Interviewer: A proline flanked by cysteines marks this site, in a Cys-Pro-Gly-Cys loop of a thioredoxin-like fold domain-containing protein from Bacillota.

The target sequence: MNIKILGSQCAVSNYYQETVEKIAQSLNLTYTIEKIEDDEQLRRYAVYIGCLIGYCPGCNYVPRDSSADKYTPALVINGELKLHSCFPSDEIFIKLLSEYL

The starting minibinder, 75 residues long: GLEEEARELIRQARAQIKKIEKTENPGFRRVMAEHLLERYKKYLDEALKGVDDEDLSKARDEVLKEFEEIIEESQ

What kind of evidence do we have?

Designer: Every structure and outcome here is computed, and no affinity is measured. Each mutant is compared with the baseline, the best design so far.

Interviewer: How does V31I compare with the starting design?

Designer: It probably underperforms. Binder Val31, on helix 2, rests against target Val12 and Tyr15. Isoleucine also reaches target Phe87, but binder Asn25 loses Phe87 and its hydrogen bond to target Asp90. The extra bulk may displace the binder's loop.

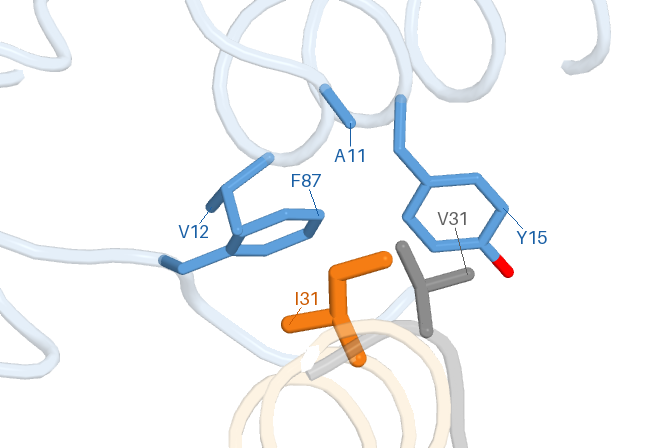
V31I near target Val12, Tyr15 and Phe87, with the old side chain gray, the new one orange and target residues blue. The close-ups each come from a single predicted structure, whose polar contacts are dashed; the description keeps to bonds found in a majority of the models.

Interviewer: Does G27I gain or lose affinity?

Designer: It loses predicted affinity. Binder Gly27, on helix 2, only grazes target Tyr15. Isoleucine meets target Phe87, while binder Gln12 and Gln16 lose target Tyr55, suggesting that a side chain here shifts the binder.

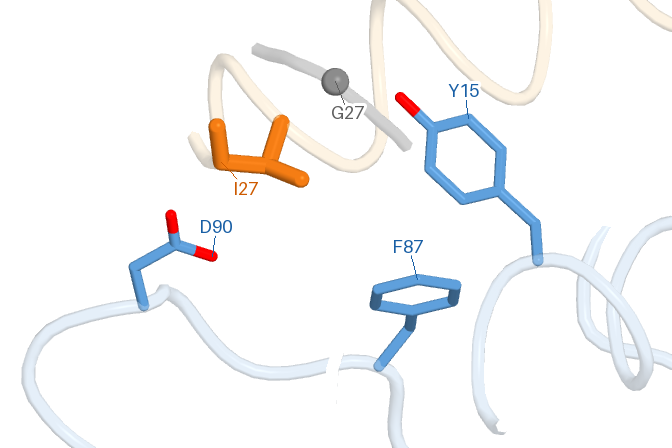
G27I with target Tyr15, Phe87 and Asp90.

Interviewer: Is Y40W beneficial, detrimental or neutral?

Designer: Beneficial in the predictions, so it becomes the baseline. On helix 2, the binder's tyrosine contacts target Pro57, and tryptophan spans both Pro57 and Tyr55. Its broader ring plausibly covers that loop better. Binder Phe28 also gains target Tyr15 and Tyr16.

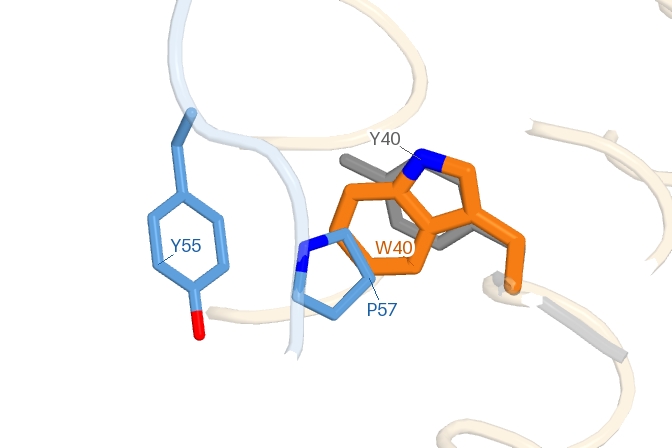
Y40W with target Tyr55 and Pro57.

Interviewer: Does the binder attach better after Q12P/F28M/R30E?

Designer: No, it is predicted to attach far less well. On helix 1, proline loses Gln12's contact with target Tyr55 and may distort the helix. On helix 2, methionine gives up Phe28's contacts with target Tyr16 and Phe93, and glutamate loses Arg30's faint touch on target Tyr15. No single mutation can take the blame.

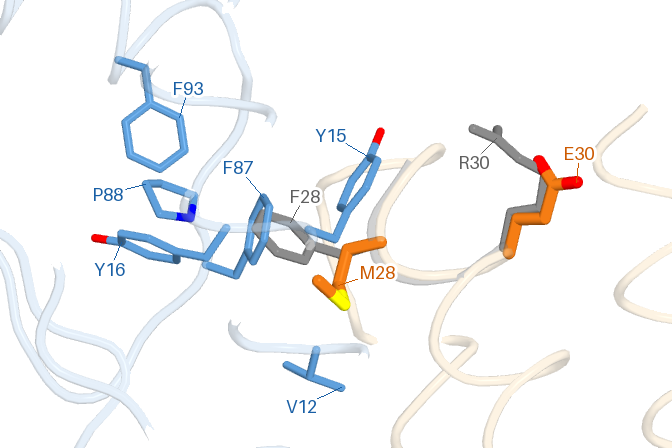
F28M/R30E with target Val12, Tyr15, Tyr16, Phe87 and Phe93.

Interviewer: How does R39Q fare?

Designer: It probably matches the baseline, which stays. Binder Arg39, on helix 2, hydrogen-bonds to the backbone of target Pro57 and Gly58. Glutamine merely leans on Pro57, so those bonds appear dispensable.

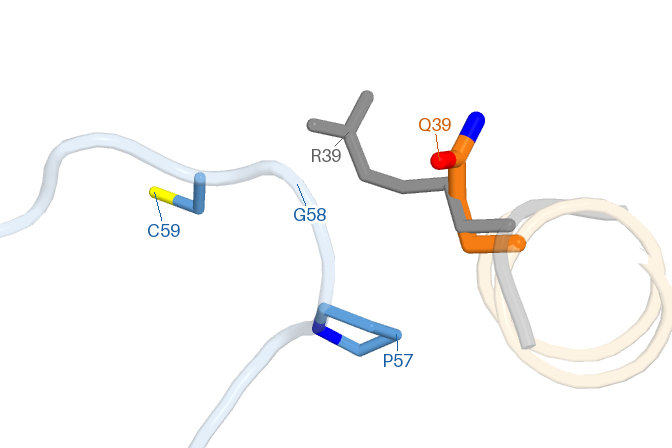
R39Q with target Pro57, Gly58 and Cys59.

Interviewer: What happens to affinity with M32L?

Designer: Predicted affinity drops. Binder Met32, on helix 2, fits among target Val12, Ile53 and Phe87. Leucine no longer reaches Phe87. A flexible, unbranched chain may suit this greasy space better.

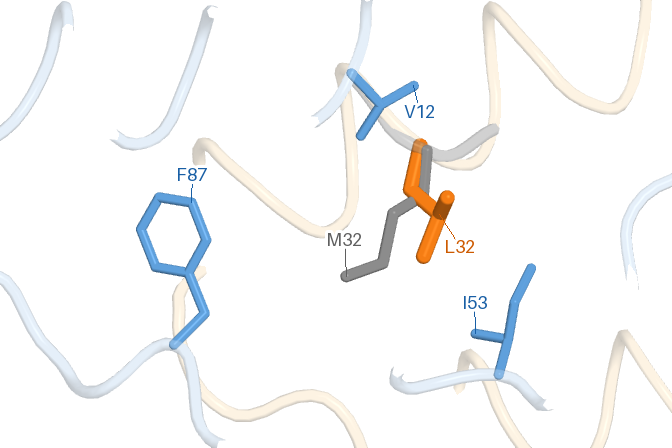
M32L with target Val12, Ile53 and Phe87.

Interviewer: How would you label W40V?

Designer: Detrimental, as modelled. The binder's valine retains target Pro57 but loses Tyr55. As with tyrosine earlier, a smaller side chain seems unable to bridge them.

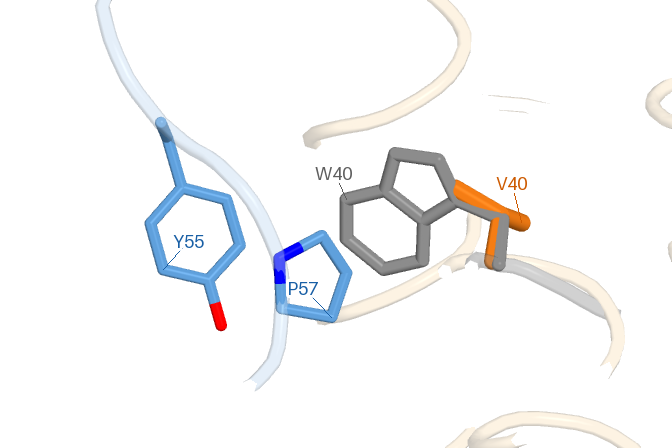
W40V with target Tyr55 and Pro57.

Interviewer: Does G27F attach better?

Designer: No, it is predicted to attach far less well. No reliable bound arrangement emerges, so the new contacts are unknown. Taken with the isoleucine mutant, this suggests little room where the binder's glycine skims target Tyr15.

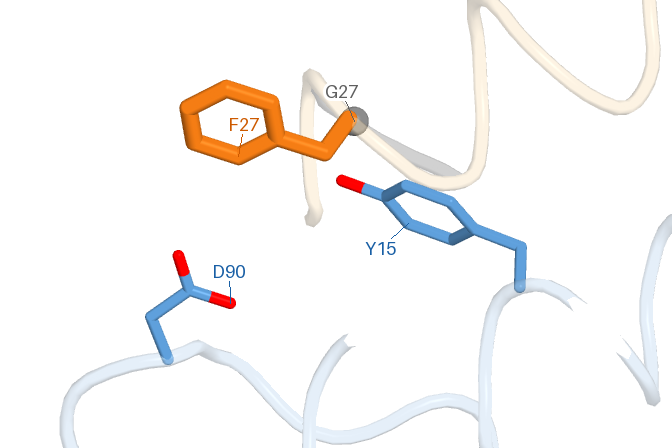
G27F laid onto the earlier design's pose, with target Tyr15 and Asp90.

Interviewer: How does Q12V compare?

Designer: It likely falls below the baseline. Binder Gln12 lies against target Tyr55, whereas valine makes no lasting target contact. It may simply be too short.

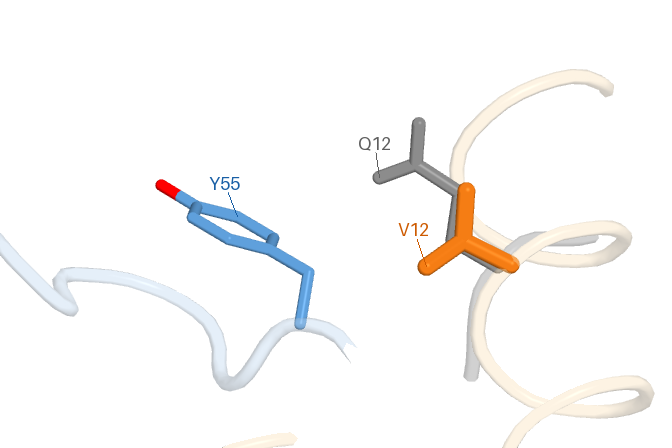
Q12V with target Tyr55.

Interviewer: Is Q16N a gain or a loss?

Designer: A gain in predicted affinity, and the new baseline. From helix 1, both amides hydrogen-bond to the backbone of target Ile53 and Tyr55. Binder His35 and Arg39 now contact target Cys56, so the shorter asparagine may draw the loop closer.

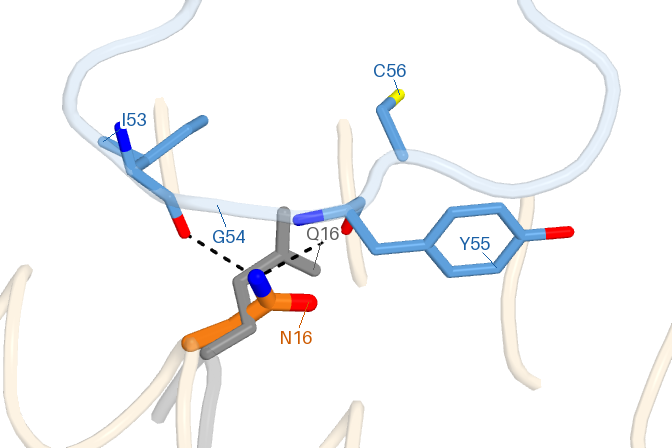
Q16N with target Ile53, Gly54, Tyr55 and Cys56.

Interviewer: What is the verdict on E24D/L36F/S74N?

Designer: Beneficial by prediction, and all three carry forward. On helix 2, phenylalanine keeps Leu36's partners, target Ile53 and Cys56, perhaps filling the space more fully. In the binder's loop, Asp24 just brushes target Ser89, where glutamate had no stable contact. Position 74, on helix 3, stays out of contact. The credit belongs to the set.

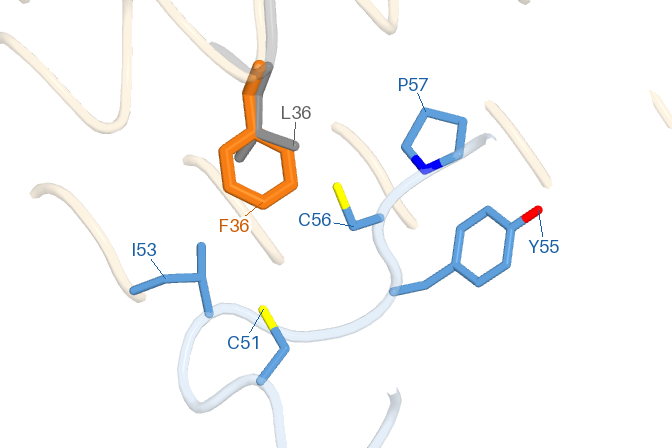
L36F with target Cys51, Ile53, Tyr55, Cys56 and Pro57.

Interviewer: Does I20Q improve attachment?

Designer: No, modelled attachment is much weaker. Binder Ile20, on helix 1, nestles against target Ile53, which glutamine hardly reaches. Binder Asn16 also loses its hydrogen bond to Ile53. A polar amide is probably a poor partner for this hydrophobic side chain.

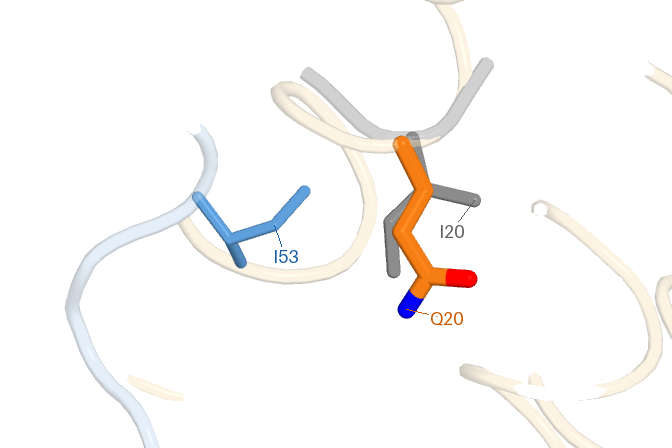
I20Q with target Ile53.

Interviewer: How does F28L perform?

Designer: It probably falls far short of the baseline. Binder Phe28 sits among target Val12, Tyr15, Tyr16, Phe87 and Phe93. Leucine loses Tyr16 and Phe93, as methionine did, and binder Asn16 and Ile20 let go of target Ile53. This aromatic pocket seems to need the ring's reach.

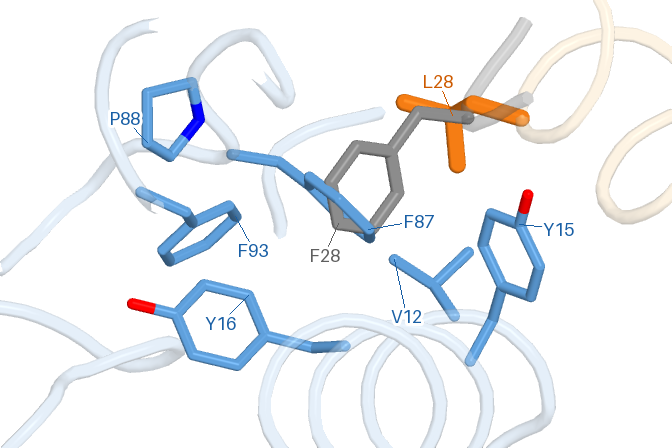
F28L with target Val12, Tyr15, Tyr16, Phe87 and Phe93.

Interviewer: On the present baseline, does R39Q gain or lose affinity?

Designer: Neither, by prediction, so arginine stays. Glutamine keeps contact with target Pro57 and the backbone hydrogen bond to Gly58, while binder Tyr43 picks up the bond to Pro57. The positive charge looks unnecessary.

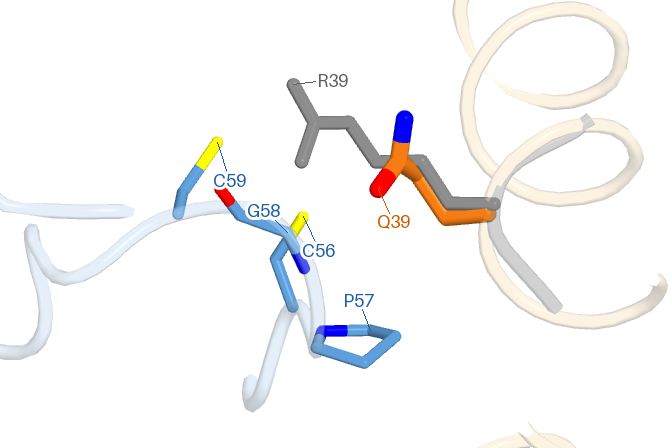
R39Q with target Cys56, Pro57, Gly58 and Cys59.

Interviewer: Which label fits Y43H?

Designer: Neutral in the predictions, and it is not kept. Binder Tyr43, further along helix 2, covers target Pro57 and Gly58. Histidine retains only Pro57, which apparently suffices.

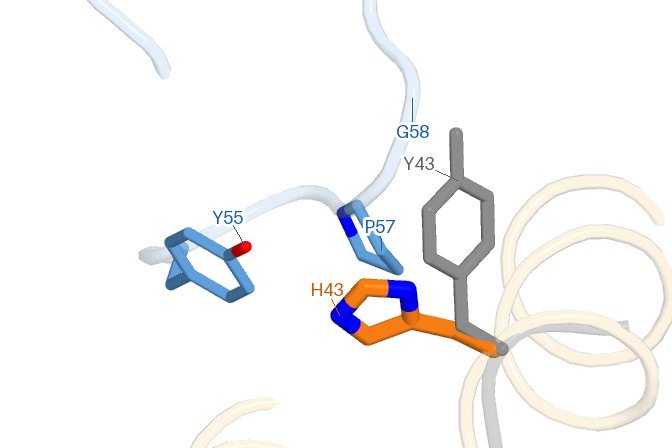
Y43H with target Tyr55, Pro57 and Gly58.

Interviewer: Does V31L attach better?

Designer: No, predicted attachment falls sharply. Leucine keeps target Tyr15 but loses Val12, and binder Asn16 and Ile20 lose target Ile53. Both larger replacements fare worse than valine, which suggests a tight fit.

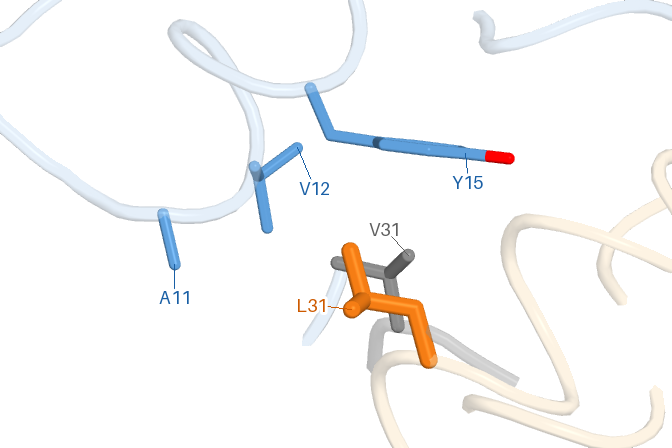
V31L with target Ala11, Val12 and Tyr15.

Interviewer: Where does M32F stand?

Designer: Probably below the baseline. Phenylalanine touches target Val12, Ile53 and Phe87 just as methionine does, so the contacts don't explain the drop. Like leucine, it may be the wrong shape.

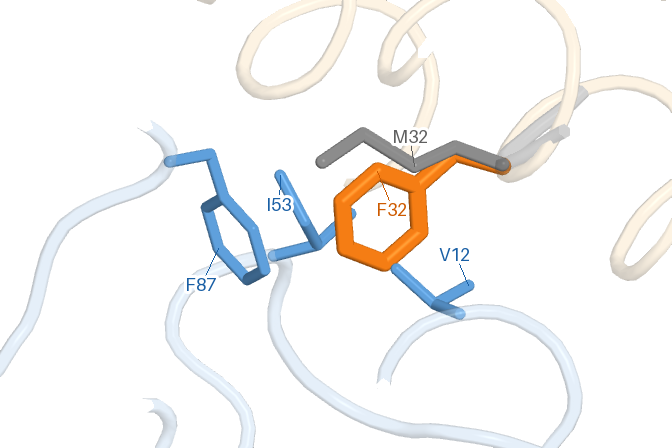
M32F with target Val12, Ile53 and Phe87.

Interviewer: What does E21R/M32A/I70V do to affinity?

Designer: It lowers predicted affinity. Binder positions 21, on helix 1, and 70, on helix 3, make no lasting target contact before or after. Alanine loses target Phe87 and only skims Val12 and Ile53. A resulting cavity is a plausible cause, though this mutant doesn't isolate it.

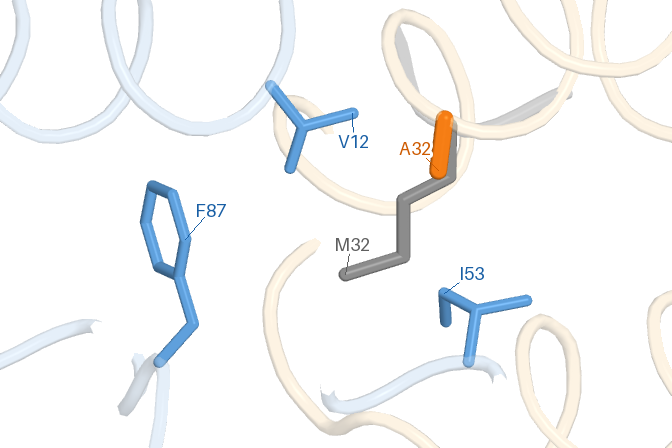
M32A with target Val12, Ile53 and Phe87.

Interviewer: How would you class Q12Y?

Designer: Neutral, as computed, so glutamine stays. The binder's tyrosine also lies against target Tyr55. Given the valine result, reaching that ring seems to matter more than being aromatic.

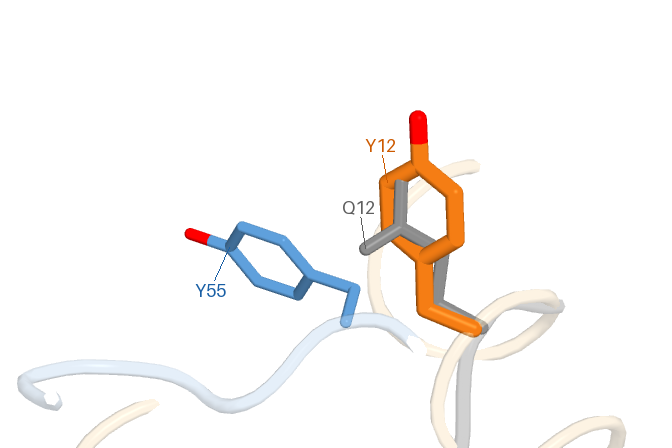
Q12Y with target Tyr55.

Interviewer: Which design comes out best overall?

Designer: The one carrying Q16N/E24D/L36F/Y40W/S74N. It is predicted to bind far better than the start, with a confidently modelled interface.

Its sequence: GLEEEARELIRQARANIKKIEKTDNPGFRRVMAEHFLERWKKYLDEALKGVDDEDLSKARDEVLKEFEEIIEENQ

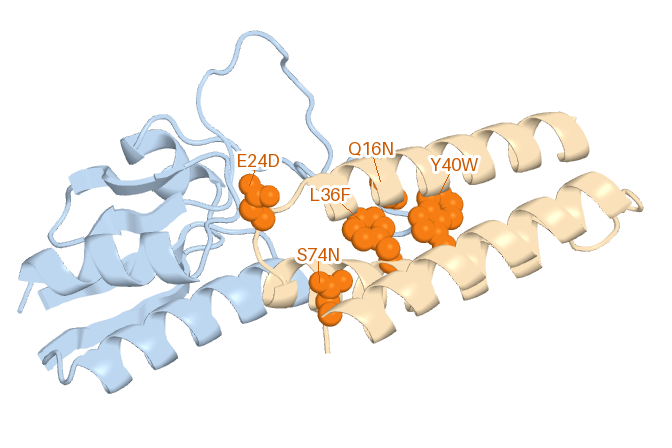
The final complex, with the target pale blue, the binder pale orange and side chains that differ from the start as orange spheres.

Interviewer: What does this target want from a binder?

Designer: The predictions favor well-fitted hydrophobic side chains over two neighboring patches. At the target's aromatic pocket, they favor binder Phe28, with compact Val31 and flexible Met32 beside it. Along the target loop from Ile53 to Pro57, they favor hydrophobic Ile20, the short amide of Asn16 for backbone hydrogen bonds, and broad Trp40. Phe36 fits there too, though its support comes only from a combined mutant.

Binder position 12 seems to need enough length to reach target Tyr55, while position 39 tolerates glutamine and position 43 histidine. The predictions argue against bulky replacements for Gly27, enlarging Val31, swapping Met32 for leucine or phenylalanine, shrinking Phe28 or Trp40, and making position 20 polar.